The patch of the twitching motility protein PilT, from Actinomycetota, that this binder covered was formed mainly by one face of a helix and the strands beside it. It was largely hydrophobic, with polar and charged side chains around the rim. The binder was a nanobody of 115 residues, numbered here sequentially like the target, without an antibody numbering scheme. All the structures and outcomes described were computed, not measured.

Target sequence: MSLVLDAGALLAIDRRDRQVGAILRVAQQERIAVRTSPAAVAQVWRHGARQAQLAKILAGVAAPPLDLETGRRLGALLGVAGGSDVVDAHVASLARADDRVLTSDPDDLRDLLDALAVEADVVRV

Starting nanobody: QVQLVESGGALVQPGGSLRLSCAASGFFLNFAISRWYRQAPGKEREWVAGMASDSGSTSYEDSVKGRFTISRDDARNTVYLQMNSLKPEDTAVYYCNVDLLVDYWGQGTQVTVSS

The predicted pose of the binder on its target:
């Protein structure tokens, strides 16, 4: 079990959302892995000096690269799912069975996870 | 402080109905997976029903399908188990379980179905 964060979840961290903060504290205490897409980070990172909470959390988050092989897999996924959001596709591709995906757009993430046949719980933030 | 408080357990006749409640505090239920378990005397605790965090998608143990309904009121931060067509084999202590990356449990509420 691990956590996967999309851009909306990263924004919630940046805004110091209490519930997202509480979930991340539990993950830290229980040593639960946290992952996100570097592309989702790019969507929300602007001025590190003004984003101290986000910077602190990201130091403990894994961000697997979107390399060429990953790009091909995401393109195939989007073809099956009928979507075009590469960042959402990368976020969805990081999830495994029994993972928790934190997102501001649960419908899009659920569609991608269904196409991947991954049974992860989607949490709206 | 995460706390779960169950209520609504009672003695009922076969064919009767009950609604169990589990009031949650310390977090919002839509951030967690909600479940009901039950434990009959001398048996292991068994899963009864579950509800996904955001979608509210529900699942049920085969023996309770069509008779039990899990639901959630986000405004009251409470999860319910509506139990209809109760049978003597439904007699158990019913437990609320919440999965917020770790399991939290309520104290249990006794349901007794007897003539």
């Amino acid at each position: 079990m691990s956590l996967v964060l999309d851009a909306g979840a990263l924004l919630a961290i940046d805004r110091r959302d209490r519930q997202v903060g509480a979930i991340l504290r539990v993950a830290q205490q229980e040593r639960i892995a946290v992952r996100t897409s570097p592309a989702a980070v790019a969507q929300v990172w602007r001025h590190g000096a003004r984003q101290a909470q986000l910077a602190k959390i990201l130091a403990g988050v894994a961000a697997p690269p979107l390399d060429l092989e990953t790009g091909r897999r995401l393109g195939a996924l989007l073809g099956v799912a009928g979507g075009s959001d590469v960042v959402d596709a990368h976020v969805a591709s990081l999830a495994r069975a029994d993972d928790r995906v934190l997102t501001s757009d649960p419908d899009d993430l659920r569609d991608l996870l269904d196409a991947l046949a991954v049974e992860a719980d989607v949490v709206r933030v | 402080q995460v706390q779960l408080v169950e209520s609504g357990g009672a003695l009922v006749q076969p064919g009767g109905s009950l609604r169990l409640s589990c009031a949650a505090s310390g977090f919002f239920l839509n951030f967690a997976i909600s479940r009901w378990y039950r434990q009959a005397p001398g048996k292991e605790r068994e899963w009864v029903a579950g509800m996904a965090s955001d979608s509210g998608s529900t699942s049920y143990e085969d023996s309770v399908k069509g008779r039990f309904t899990i639901s959630r009121d986000d405004a009251r931060n409470t999860v319910y188990l509506q139990m209809n067509s109760l049978k003597p084999e439904d007699t158990a202590v019913y437990y609320c379980n919440v999965d917020l990356l770790v399991d939290y449990w309520g104290q249990g509420t006794q349901v007794t179905v007897s003539s």

In the starting model, Phe31 of the binder's CDR1 loop lay across the target's Gln19, Ile23, Val123 and Val125. CDR2 met the target's C-terminal strand. From CDR3, Asp99 formed a salt bridge with the target's Arg100, and Leu101 nestled among hydrophobic side chains. Each variant was made from the best design so far and compared with it.

The first variant put valine in place of the binder's Leu100, and one would expect it to bind about as tightly as the starting design. Leucine had rested against the target's Ile23, whereas the shorter valine only grazed the target's Val26. The trade brought no apparent benefit, and leucine stayed.

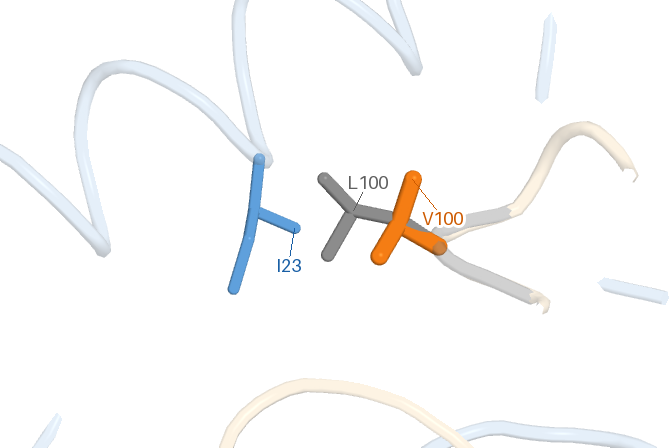
Valine in place of Leu100 near the target's Ile23, with the old side chain gray, the new one orange and target residues blue. In every panel, a dashed line is a polar contact in that particular model; the text counts only contacts that most of the models share.

With aspartate in place of Ser55 in CDR2, the prediction was, in a word, worse. Serine had just brushed the target's Arg110, so a negative charge might have seemed a good match. But the variant could not be placed on the target with confidence, leaving no evidence of a new salt bridge, and it was dropped.

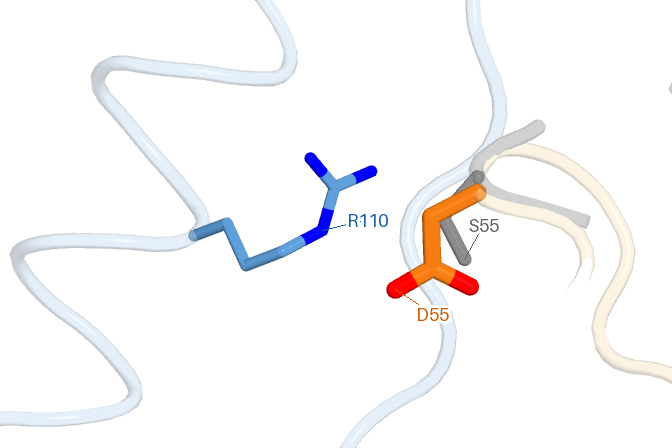
Aspartate in place of Ser55, with the target's Arg110.

A variant combining valine in place of Phe31 with aspartate in place of Ser53 was predicted to bind far less avidly, and had no reliable bound structure. Valine probably could not span the surface that the aromatic ring had covered. Serine had hydrogen-bonded to the target's Asp121 and the backbone of Val122, so aspartate there risked putting like charges together. Either substitution could have been responsible, and neither was kept.

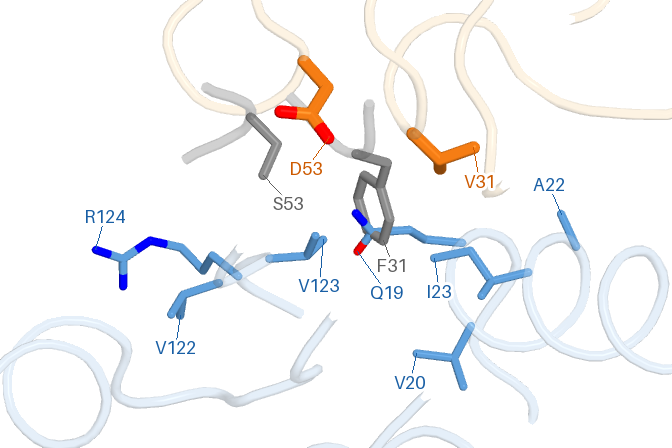
Valine in place of Phe31 and aspartate in place of Ser53, with target residues including Gln19, Ile23, Val122 and Val123.

Next came methionine in place of Phe27 together with asparagine in place of Asp54, and predicted affinity increased. Phenylalanine had only skimmed the target's Gln19, and methionine made no lasting contact. Asp54 had formed salt bridges with the target's Arg110 and Arg124 and lain against Pro106. Asparagine gave up the salt bridges and the proline contact, but stayed against Arg124 and hydrogen-bonded to its backbone, something an amide can do as a donor.

Elsewhere, the binder's Phe28 gained contact with the target's Arg18 and Ala22, and its Asn30 hydrogen-bonded to Gln19, while Leu101 lost touch with the target's Leu3. The credit could not be divided between the substitutions, and both went into the new best design.

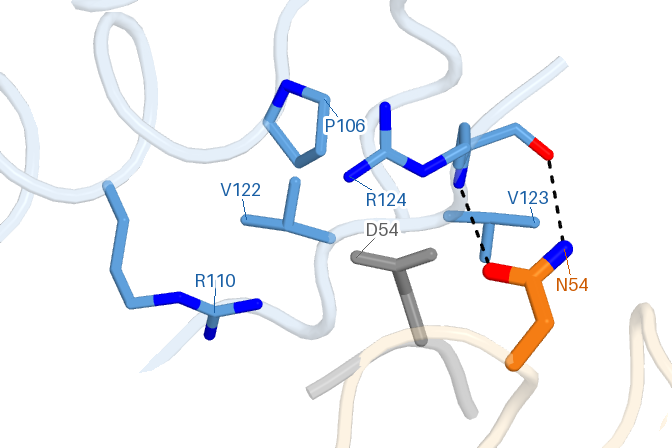
Asparagine in place of Asp54, with the target's Pro106, Arg110 and Val122 to Arg124.

Bearing alanine in place of Asn30 and leucine in place of Phe31, the binder was modelled as binding much less strongly, with no dependable position on the target. Alanine could not supply the side-chain hydrogen bond to the target's Gln19. Leucine lacked the broad ring that by now lay against the target's Gln19, Val20, Ile23, Val123 and Val125. Either loss may have mattered, and the pair was discarded.

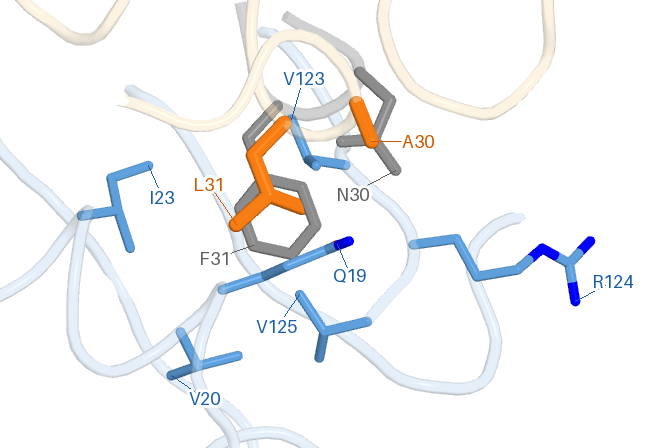
Alanine in place of Asn30 and leucine in place of Phe31, with target residues including Gln19, Val20, Ile23 and Val123.

With glutamate in place of Leu101 in CDR3, predicted binding suffered badly. Leucine had sat among the target's Ile23, Val26, Ala27, Ile32 and Arg100. The variant's placement was uncertain, but burying a carboxylate in so greasy a pocket would likely be costly, even with an arginine nearby. Leucine was retained.

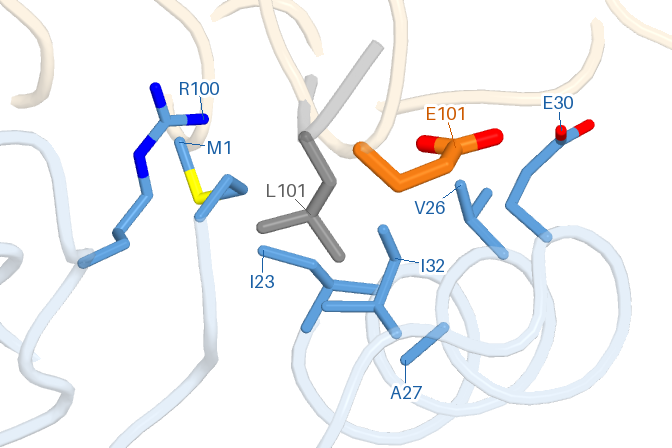
Glutamate in place of Leu101, laid onto the earlier design's pose, with target residues including Ile23, Val26, Ile32 and Arg100.

One would expect the variant with phenylalanine in place of Leu101 to bind far more weakly than the best design so far. It preserved the hydrophobic character of the position, yet gave no trustworthy complex and was set aside. The pocket appeared to select for shape as well, and a rigid ring may have fitted poorly where a branched leucine had settled.

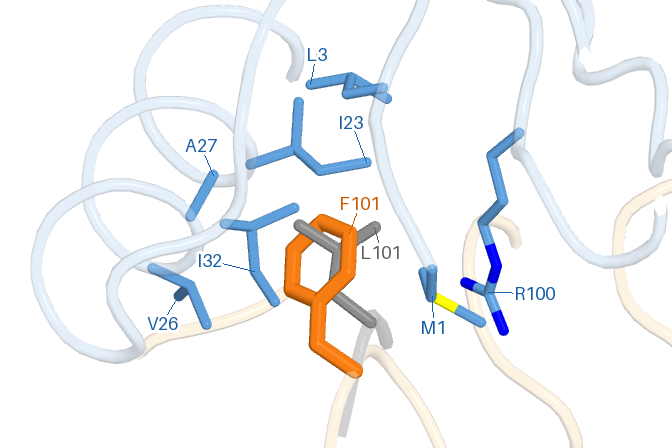
Phenylalanine in place of Leu101, with target residues including Leu3, Ile23, Val26 and Ile32.

Valine in place of Leu100 was then tried on the design carrying Met27 and Asn54, and the computed verdict was better. Leucine had contacted only the target's Ile23. Valine lay against both Ile23 and Val26, and its backbone hydrogen-bonded to the target's Arg100. Farther along CDR3, Tyr104 gained a hydrogen bond to the target's Glu30.

This became the best design so far. Since the same substitution had been neutral in the starting design, its value seemed to depend on how the rest of the binder sat.

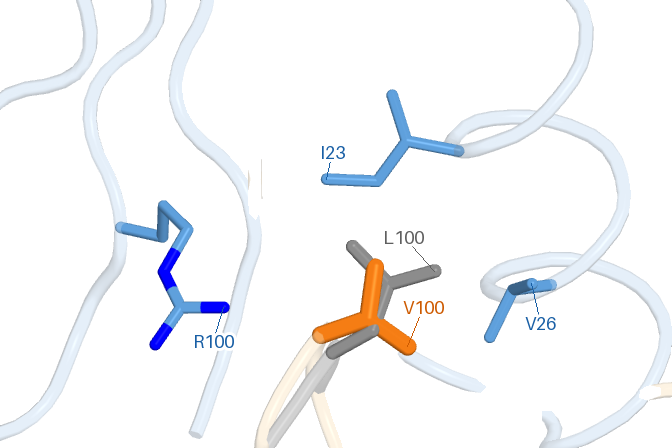
Valine in place of Leu100, with the target's Ile23, Val26 and Arg100.

The variant with leucine in place of the binder's Gly26 was expected to bind much less avidly. Glycine had made only glancing contact with the target's Val26, and the variant had no convincing bound arrangement, so contacts explained little. CDR1 may have needed the backbone freedom of glycine, which stayed.

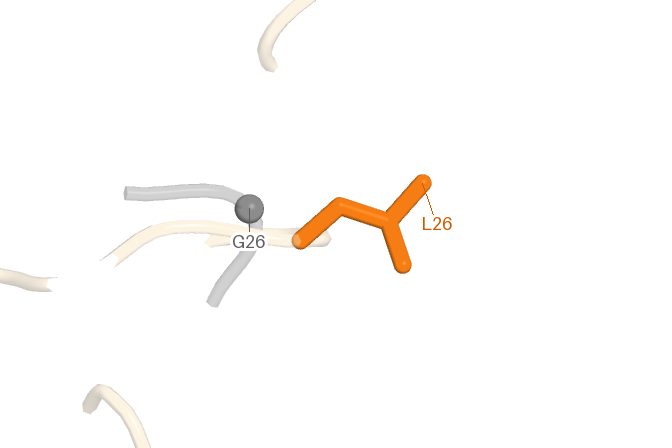
Leucine in place of Gly26, with no target residue close enough to be drawn.

When proline went in place of Ser53, predicted affinity fell sharply and the binder's position became uncertain. By this stage serine was only lightly touching the target's Asp121, Val122 and Val123. Proline restricts the backbone and removes both a hydroxyl and a backbone hydrogen-bond donor, so it may have distorted CDR2 beside that strand. It was not adopted.

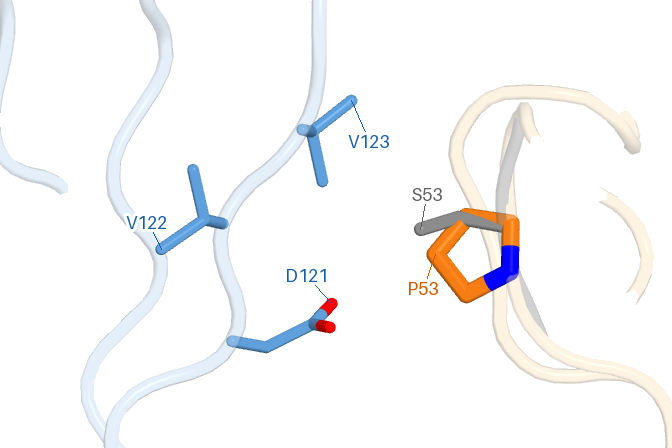
Proline in place of Ser53, laid onto the earlier design's pose, with the target's Asp121, Val122 and Val123.

Carrying threonine in place of Ile33, the binder was predicted to hold the target far less strongly, and no reliable complex emerged. Isoleucine's faint contacts with the target's Arg100 and Asp121 hardly accounted for so large an effect. Its hydrophobic bulk may have supported the binder's own loops, and it was left in place.

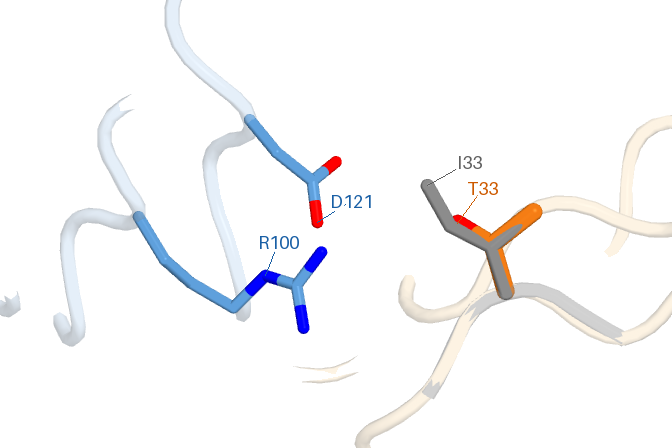
Threonine in place of Ile33, laid onto the earlier design's pose, with the target's Arg100 and Asp121.

Phenylalanine in place of Leu101 was revisited with Val100 now beside it, and predicted binding suffered heavily. This time the ring was modelled against the same target residues as leucine: Met1, Leu3, Ile23, Val26, Ala27 and Ile32. However, the binder's Val100 lost its contact with the target's Val26. The ring may have nudged the loop, though that small change did not fully explain the drop. Leucine remained.

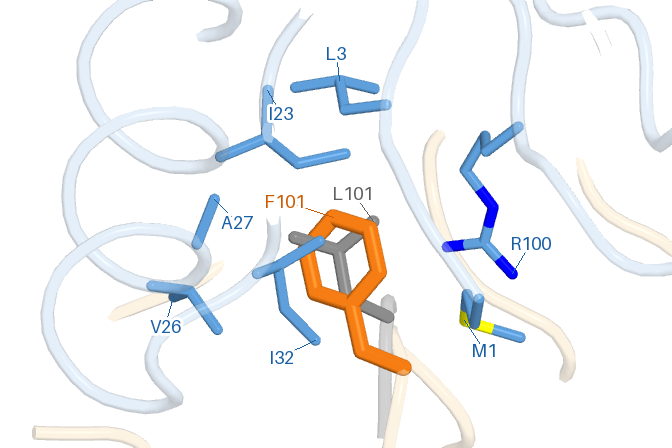
Phenylalanine in place of Leu101, with target residues including Met1, Leu3, Ile23, Val26, Ala27 and Ile32.

One would expect alanine in place of Asn54 to weaken binding greatly. Asparagine had lain against the target's Val123 and Arg124 and hydrogen-bonded to the backbone of Arg124. A methyl group could offer neither that reach nor that polarity, which probably explained why the variant found no secure position. It was not taken forward.

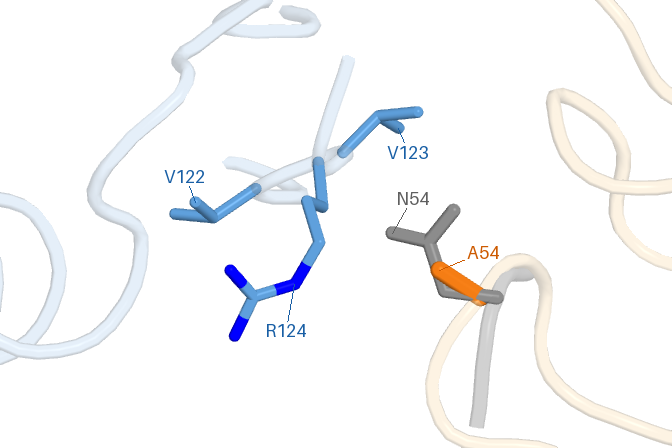
Alanine in place of Asn54, with the target's Val122, Val123 and Arg124.

For aspartate in place of Asn54 combined with valine in place of Leu101, the prediction was much worse, without a credible bound structure. Aspartate restored the original charge but removed the amide that had probably bonded to the target's Arg124 backbone. Valine may have been too short to fill leucine's pocket. Their effects could not be separated, and both were dropped.

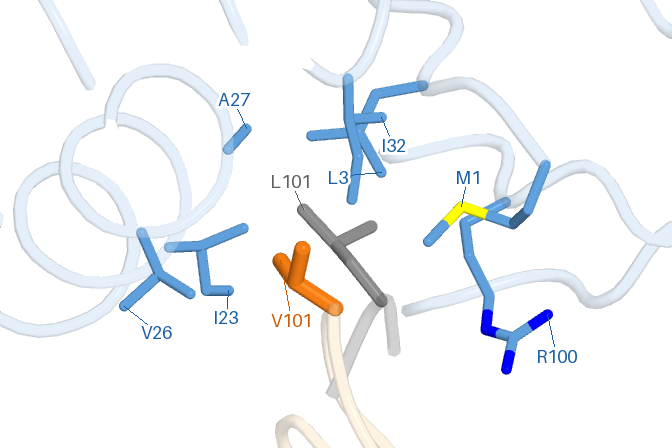
Valine in place of Leu101, with target residues including Leu3, Ile23, Val26 and Ile32.

The variant with asparagine in place of Asp103 in CDR3 was predicted to bind more avidly, and it became the best design so far. Neither residue made a persistent contact with the target, so the contacts did not explain the gain. Removing a negative charge may have helped indirectly, perhaps by altering the loop's preferred shape.

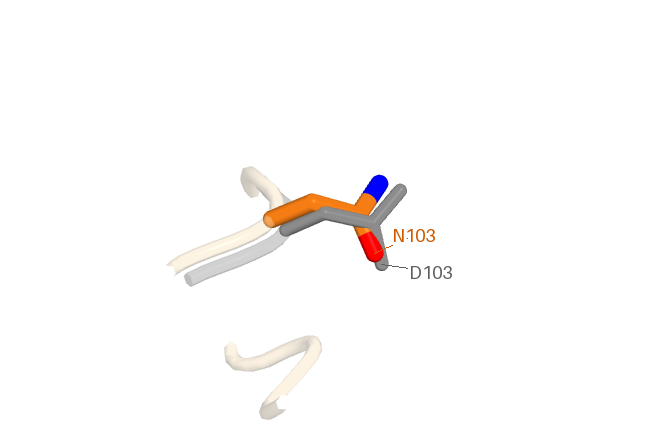
Asparagine in place of Asp103, with no target residue close enough to be drawn.

With leucine in place of Asn54, predicted affinity decreased steeply, and the complex could not be modelled with confidence. Leucine is close to asparagine in size, but its side chain cannot hydrogen-bond to the backbone of the target's Arg124. Taken with the alanine result, this suggested that the position needed a polar group and that bulk alone would not do. Asparagine stayed.

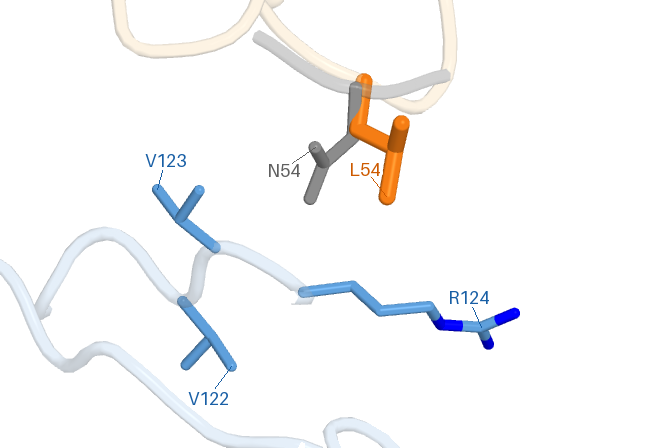
Leucine in place of Asn54, laid onto the earlier design's pose, with the target's Val122, Val123 and Arg124.

The best design overall therefore carried Met27, Asn54, Val100 and Asn103. It was predicted to bind far better than the starting nanobody, and its interface was modelled with confidence.

Final nanobody: QVQLVESGGALVQPGGSLRLSCAASGMFLNFAISRWYRQAPGKEREWVAGMASNSGSTSYEDSVKGRFTISRDDARNTVYLQMNSLKPEDTAVYYCNVDVLVNYWGQGTQVTVSS

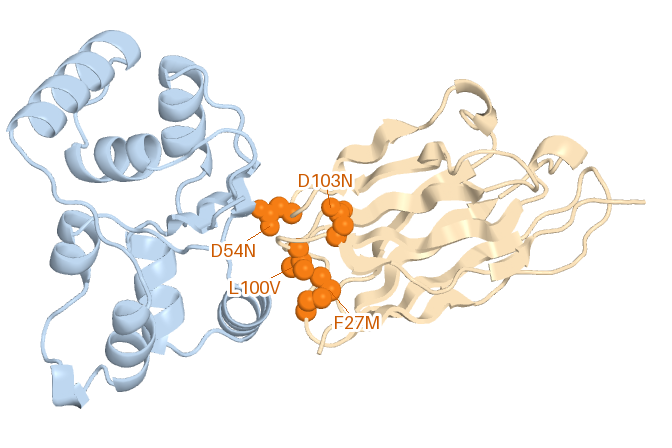
The whole final complex, with the target pale blue, the binder pale orange and the side chains that differ from the start as orange spheres.

For this target, the predictions favored closely fitted hydrophobic side chains along the helix. The binder's Leu101 filled the pocket around the target's Leu3, Ile23, Val26 and Ile32, and a compact Val100 suited the neighboring spot once Met27 and Asn54 were present. Phe28 lay along the helix, while Phe31 bridged it to the target's Val123 and Val125, although that ring was never replaced on its own.

Around this core, the predictions favored well-placed polar partners: the binder's Asn54 for the backbone of the target's Arg124, Asn30 for Gln19, Asp99 for Arg100 and Tyr104 for Glu30. Asparagine was also preferred to aspartate at binder position 103. The predictions argued against glutamate or phenylalanine at 101, nonpolar side chains at 54, aspartate at 55 and proline at 53. They also favored keeping the binder's Gly26 and Ile33, which had little contact with the target yet tolerated their tested replacements poorly.